# Editing a nanobody against beta-phosphoglucomutase

The target, beta-phosphoglucomutase from Chloroflexota: MAIKAFIFDLDGVITDTVEYHFLSWKRVTDEEGIPFTREENEHLRGLSRREALNRILKGRPVDETVAQQWMTRKNDYYLAYVERFTSADRLPGVTETLETARDAGLRLAVASSSMNARLVLEKLDLLEMFAVVGDAYSVANTKPAPDVFIWAAGGLNVSVAEAVVFEDAEAGVEAALAAGCWTVGLGNAGVQRAHRVYAGLHEVQVSEILSQFATPQLTHE

The starting nanobody: QVQLVESGGGLVQAGGSLRLSCAASGFRLRIFNIAWFRRAPGKEREFVAAIDGKDDSTFYTDSVKGRFTISRDHAKNTVSLQMNSLRPEDTAVYYCAATIGDDPRSTRYDYWGQGTRVTVSA

The predicted pose of the binder on its target:
Amino acid sequence: MAIKAFIFDLDGVITDTVEYHFLSWKRVTDEEGIPFTREENEHLRGLSRREALNRILKGRPVDETVAQQWMTRKNDYYLAYVERFTSADRLPGVTETLETARDAGLRLAVASSSMNARLVLEKLDLLEMFAVVGDAYSVANTKPAPDVFIWAAGGLNVSVAEAVVFEDAEAGVEAALAAGCWTVGLGNAGVQRAHRVYAGLHEVQVSEILSQFATPQLTHE
Amino acid sequence: QVQLVESGGGLVQAGGSLRLSCAASGFRLRIFNIAWFRRAPGKEREFVAAIDGKDDSTFYTDSVKGRFTISRDHAKNTVSLQMNSLRPEDTAVYYCAATIGDDPRSTRYDYWGQGTRVTVSA
């Protein structure tokens, strides 16, 4: 089966926003007197804003009105970092991979847990490269559920088996595998279940991905 | 490993010069306001100088204007503080800090270095 699409996670794949999410949550938690550490933030990678808050609270009861205020403040703090982004904030290898994939005729999508995915892509000057942008608003169930990757493949008008997902987080790799997509893991933090693992997009060769996954995978009785 | 690391401190005679450097690892300084603060023995930490992340505008506390110069090197991911015409009153631990916001002279900063000691002898 030939590969027709690449589907990218945003955070940690296209740009590095993990630190800005941490700083934004740290500011809220400091203001509210809640302990929160950089080590704890590593377990929030790939999660939605609501899921991140739930993890930070660790069962501590918080009124829903207050929770919404905290998430709004966190988002406002985060957007202040994003507002300063330019194309210089693309991770190494991103531009080359996207251009090579486009030139090879592949359809391109982003599938993110972020509600801010389109804004980030605009700031990176990459929004026009993607035919489909899936975000936290696109699906009922966030990663590790497969929903956003299935949604993105459908939006590109391709089968999940014709798509390669690029992910840097355990929950995202789990989601991509559950969707039935070919999965490339980036980095070394919980992506070992992916079909291939690289340090980052700067180590990915599009031609190798296409040849590796173009081999028939069919099993027949 | 996300951190700011200061270097370049030391002992210098009054009238001398030092160049402090602040290097970031694990993140890019490009979007940040970068400030130097100092703490003299027995005193509160005070603002010294800042460079704005949006347009590289610079700000200085009055006691260092004309003697200290803050500058940024995007390629090296560093900010420097050139300190000339040093006085014994400049003796302090100097801290680099980074944040975003509308006032680089704010005391709310996302990152702080551990400090580098500057001693100015008479």

The site is mostly helical. The target offers a hydrophobic patch (Y20, L23, A80, Y81) alongside acidic E19 and D89 and basic R27 and R84.

All structures and outcomes here are computed, and none of these binders has been made or tested. Numbering is sequential along each chain, and residues belong to the nanobody unless assigned to the target. Each variant is compared with the working design, the best so far.

## 1. Positions 100, 108 and 110

Q: In CDR3, I100 rests on target A80, Y81 and R84, R108 lies against target R27, and D110 touches target L23 and hydrogen-bonds to target Y81. What comes of I to F at position 100, R to K at 108 and D to G at 110?

A: Predicted binding is stronger, and this becomes the working design. F100 keeps the same partners, K108 and G110 make no steady contact, and F27 now meets target E19. Less repulsion from target R27 may help, but no edit is isolated.

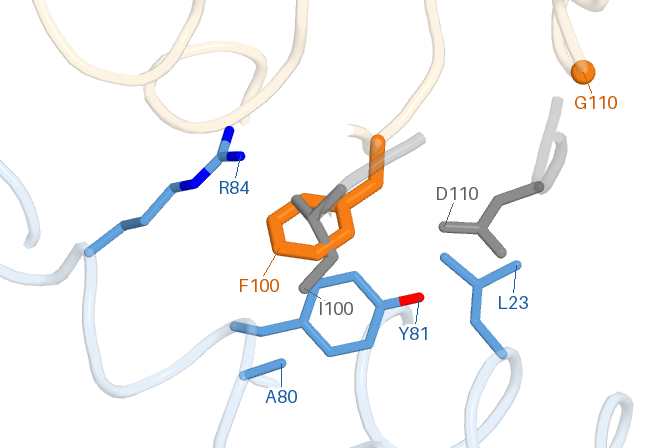
I to F at 100 and D to G at 110, with old side chains gray, new ones orange, and target L23, A80, Y81 and R84 blue. In every panel, a dashed line is a polar contact in that particular model; the text follows the consensus of the predictions, so the two can differ.

## 2. Positions 27 and 100

Q: F27 in CDR1 touches target E19, and F100 covers target A80, Y81 and R84. What about F to W at position 27 and F to S at 100?

A: Predicted binding is much weaker, with no reliable pose. Serine probably leaves the hydrophobic patch poorly covered.

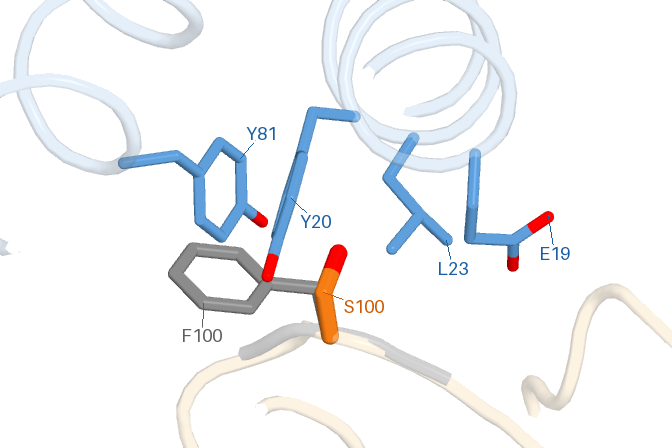
F to S at 100, old binder overlaid on the new pose, with target Y20, L23 and Y81.

## 3. Positions 33, 100 and 108

Q: Unlike F100, N33 in CDR1 and K108 have no steady partners. How do N to D at position 33, F to V at 100 and K to R at 108 fare?

A: The predicted effect is negative. V100 keeps phenylalanine's partners, and R108 finds none. D33 gains a salt bridge to target R84 while D102 loses one, so the added charge may bring little net benefit.

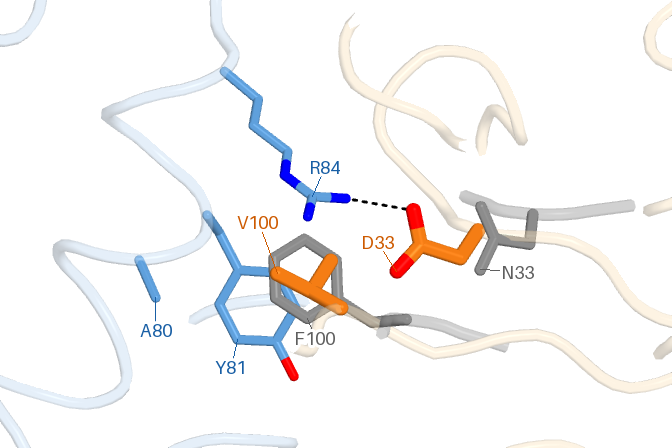
F to V at 100 and N to D at 33, with target A80, Y81 and R84.

## 4. Positions 28, 101 and 102

Q: R28 in CDR1 touches target D16, while G101's backbone and D102's carboxylate hold target R84. What follows R to P at position 28, G to P at 101 and D to R at 102?

A: Predicted binding is far weaker, and the placement is uncertain. Proline may distort CDR3, and R102 may repel target R84.

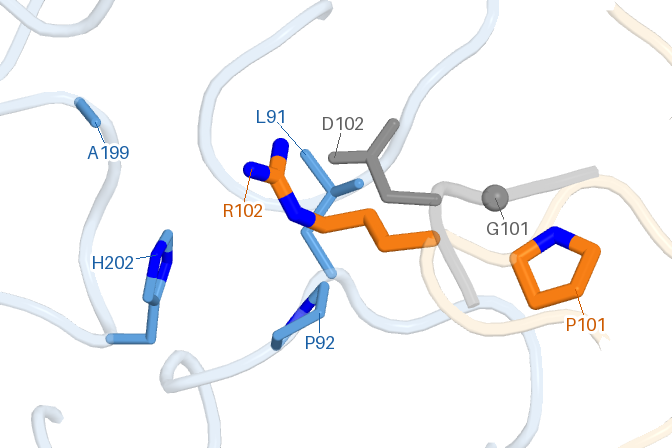
D to R at 102 and G to P at 101, old binder overlaid on the new pose, with target L91, P92, A199 and H202.

## 5. Positions 28, 100 and 111

Q: R28 meets target D16, F100 covers the patch, and Y111 in CDR3 hydrogen-bonds to target E19 and touches target L23. What about R to N at position 28, F to L at 100 and Y to D at 111?

A: The predicted effect is strongly negative, with no dependable pose. Swapping a ring for an acid beside target E19 is one plausible cause.

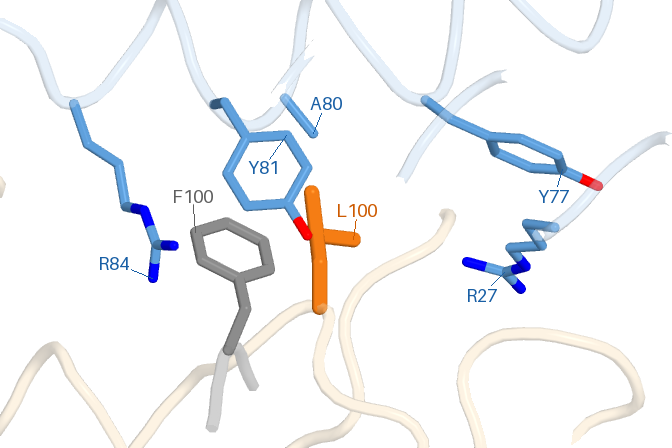
F to L at 100, with target A80, Y81 and R84.

## 6. Positions 33, 100 and 110

Q: N33 and G110 lack steady contacts, while F100 lies on target A80, Y81 and R84. What do N to D at position 33, F to V at 100 and G to D at 110 do?

A: Predicted binding is much stronger, and all three edits carry forward. D33 takes over from D102 in pairing with target R84, V100 holds the patch, and D110 again touches target L23 and hydrogen-bonds to target Y81. Variant 3 shares the first two edits, which points to D110, although the two designs also differ at 108.

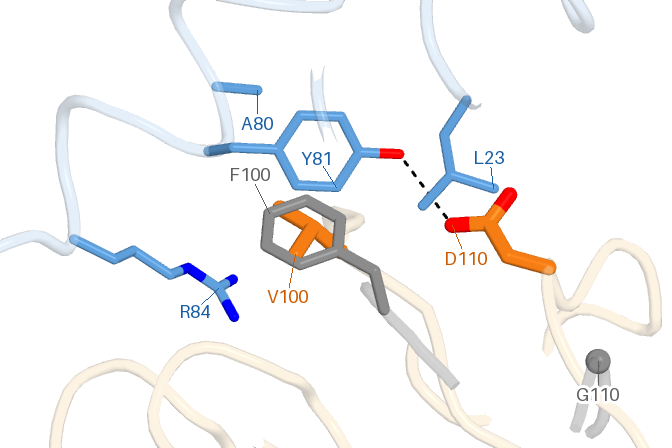
F to V at 100 and G to D at 110, with target L23, A80, Y81 and R84.

## 7. Positions 30, 32 and 111

Q: In CDR1, R30 forms a salt bridge with target D89, and F32 nestles against target Y20, L23 and Y81. Y111 hydrogen-bonds to target E19. How about R to H at position 30, F to L at 32 and Y to F at 111?

A: A large negative effect is predicted, and the pose is unresolved. Losing R30's charge, F32's ring or Y111's hydroxyl could each contribute.

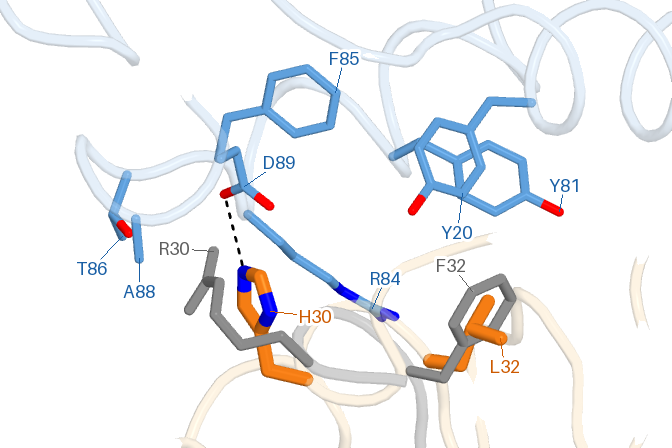
R to H at 30 and F to L at 32, with target Y20, Y81, R84 and D89.

## 8. Positions 30, 31 and 54

Q: R30 pairs with target D89, I31 sits among target Y20, Y81, R84 and F85, and K54 in CDR2 lies against like-charged target R84. What follows R to G at position 30, I to F at 31 and K to I at 54?

A: Predicted binding is far weaker, without a trustworthy pose. A lost salt bridge or crowding at 31 may outweigh any relief from repulsion.

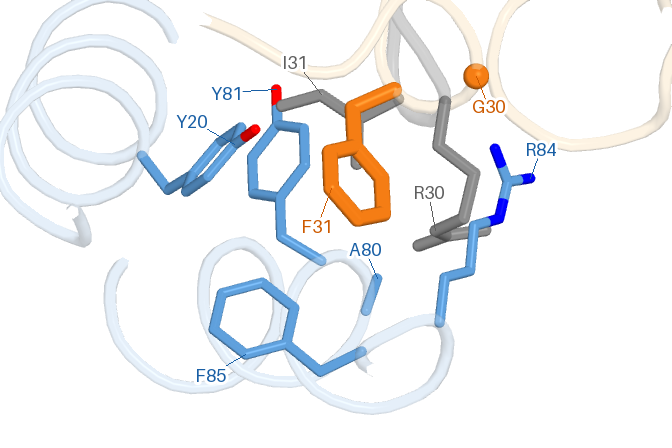
I to F at 31 and R to G at 30, old binder overlaid on the new pose, with target Y20, Y81, R84 and F85.

## 9. Positions 28 and 109

Q: R28 now only grazes target Y20, and Y109 in CDR3 has no steady partner. What about R to P at position 28 and Y to S at 109?

A: The predicted effect is positive, so both edits join the working design. Neither residue gains contacts, but target R27 now hydrogen-bonds to T99 and V100's backbone and forms a salt bridge with D110. The benefit may come indirectly, through loop shape.

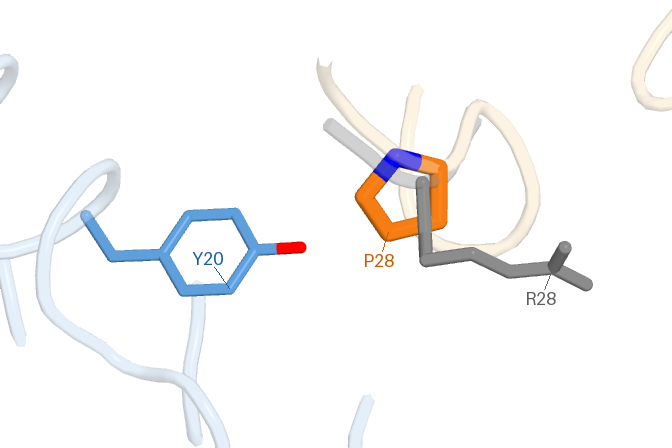
R to P at 28, with target Y20.

## 10. Positions 32, 53 and 54

Q: F32 rests on the patch, while G53 brushes target R84 and K54 leans on it. How do F to L at position 32, G to R at 53 and K to R at 54 fare?

A: Much weaker binding is predicted, with uncertain placement. Extra positive charge near target R84 and the missing ring are both suspects.

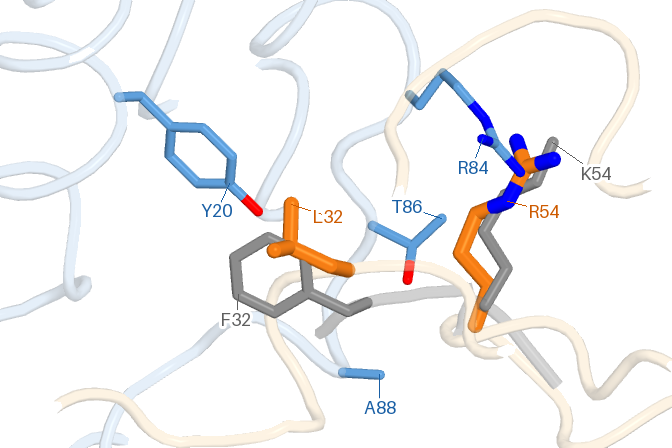
F to L at 32 and K to R at 54, old binder overlaid on the new pose, with target Y20 and R84.

## 11. Positions 108 and 109

Q: Neither K108 nor S109 steadily touches the target. What happens with K to R at position 108 and S to Y at 109?

A: Predicted binding is about the same, and the working design stays. R108 lies against target R27, which loses its hydrogen bonds to T99 and V100. Those bonds may therefore explain little of variant 9's gain.

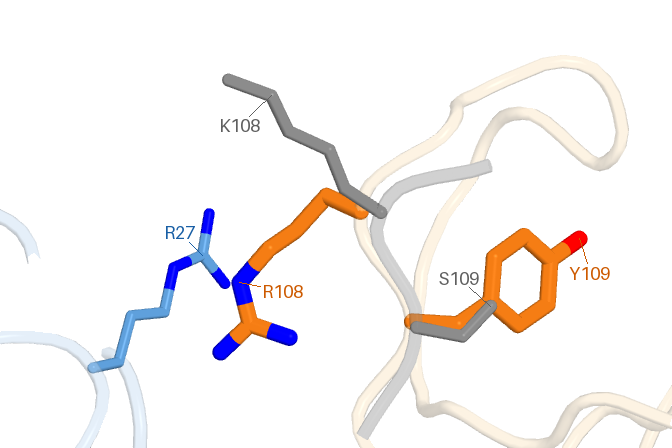
K to R at 108 and S to Y at 109, with target R27.

## 12. Positions 31, 33 and 100

Q: I31 and V100 both contact target Y81 and R84, and D33 pairs with that arginine. What comes of I to Y at position 31, D to Q at 33 and V to Y at 100?

A: The predicted effect is sharply negative, and no clear pose emerges. Glutamine cannot keep the salt bridge, and two tyrosines may crowd the patch.

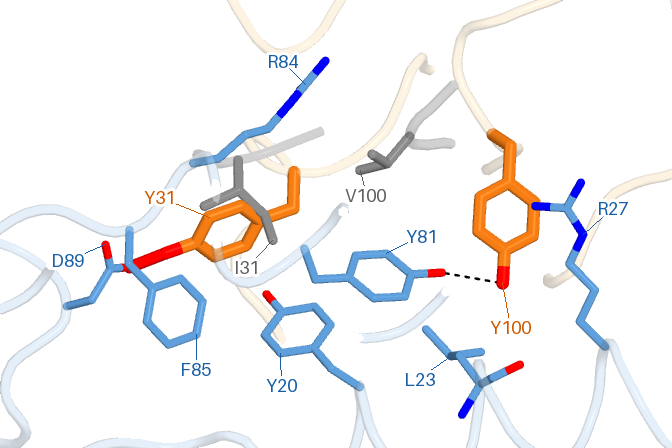
I to Y at 31 and V to Y at 100, with target Y20, Y81 and R84.

## 13. Positions 32, 54 and 100

Q: F32 and V100 share target Y81, and K54 touches target R84. What about F to V at position 32, K to Y at 54 and V to W at 100?

A: Predicted binding is far weaker, with an unreliable pose. Shrinking one side chain while enlarging two may spoil the fit.

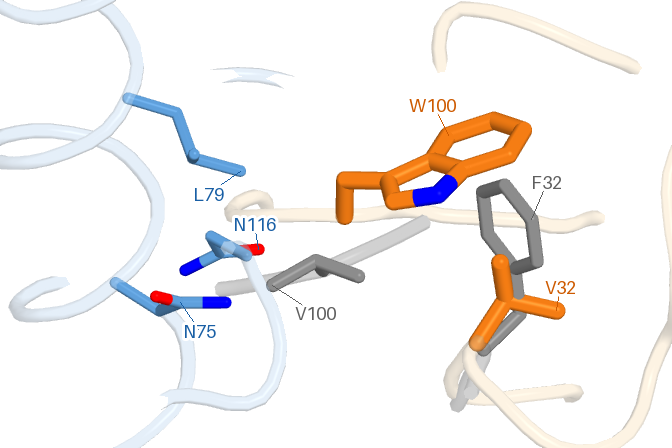
V to W at 100 and F to V at 32, old binder overlaid on the new pose, with target N75, L79 and N116.

## 14. Positions 30, 54 and 100

Q: R30 reaches target R84, A88 and D89, and both K54 and V100 touch target R84. What follows R to T at position 30, K to E at 54 and V to W at 100?

A: The predicted effect is strongly negative, leaving the pose in doubt. Glutamate could suit target R84, but R30's lost salt bridge or tryptophan's bulk may dominate.

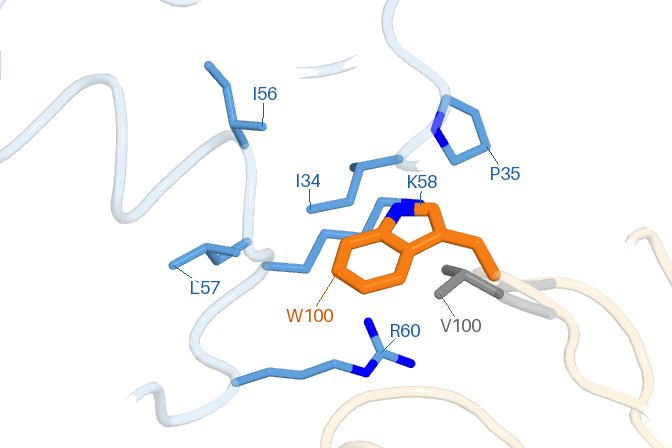
V to W at 100, old binder overlaid on the new pose, with target I34, P35, I56 and L57.

## 15. Positions 31 and 33

Q: I31 tucks against target Y20, Y81 and F85, and D33 pairs with target R84. How do I to G at position 31 and D to K at 33 fare?

A: Predicted binding is much weaker, with no settled pose. Glycine probably leaves a gap, and lysine likely turns attraction into repulsion.

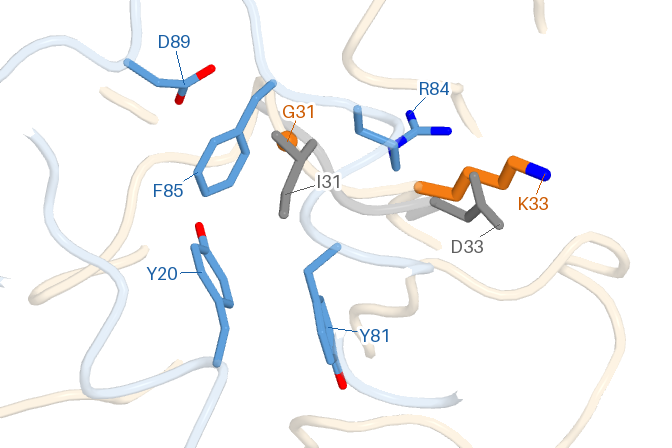
I to G at 31 and D to K at 33, with target Y20, Y81, R84 and F85.

## 16. Positions 53, 99 and 100

Q: G53 skims target R84, T99 hydrogen-bonds to target R27, and V100 sits on the patch. What about G to A at position 53, T to V at 99 and V to L at 100?

A: Far weaker binding is predicted, and the pose is uncertain. The fit may be tight, but the contacts do not explain so large a loss.

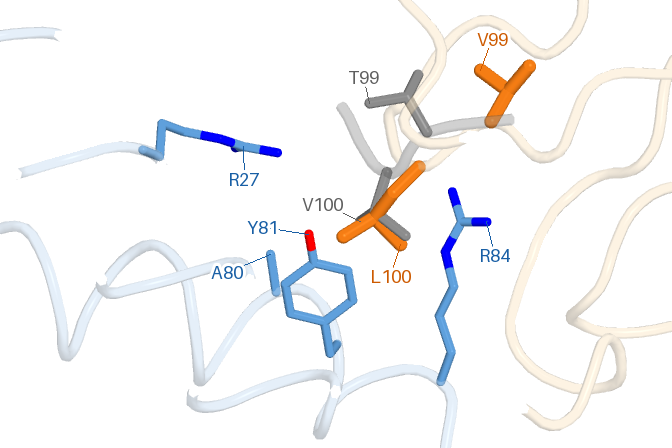
V to L at 100 and T to V at 99, with target R27, A80, Y81 and R84.

## What this target wants

Variant 9 is best overall, with much stronger predicted binding than the start. It carries R to P at position 28, N to D at 33, I to V at 100, R to K at 108 and Y to S at 109.

Its sequence: QVQLVESGGGLVQAGGSLRLSCAASGFPLRIFDIAWFRRAPGKEREFVAAIDGKDDSTFYTDSVKGRFTISRDHAKNTVSLQMNSLRPEDTAVYYCAATVGDDPRSTKSDYWGQGTRVTVSA

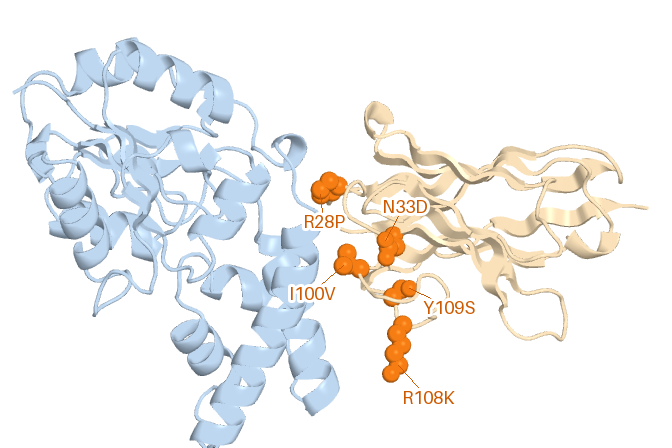
The final complex, with the target pale blue, the binder pale orange and side chains that differ from the start as orange spheres.

The predictions favor I31, F32 and a compact V100 covering the target's hydrophobic patch. Around them, they favor complementary polar groups: R30 for target D89, D33 for target R84, D110 for target R27 and Y81, and Y111's hydroxyl for target E19.

They disfavor replacing R30, I31, F32 or Y111, putting serine, leucine, tyrosine or tryptophan at 100, and adding positive charge near target R84. Every variant combines edits, so these preferences remain inferences.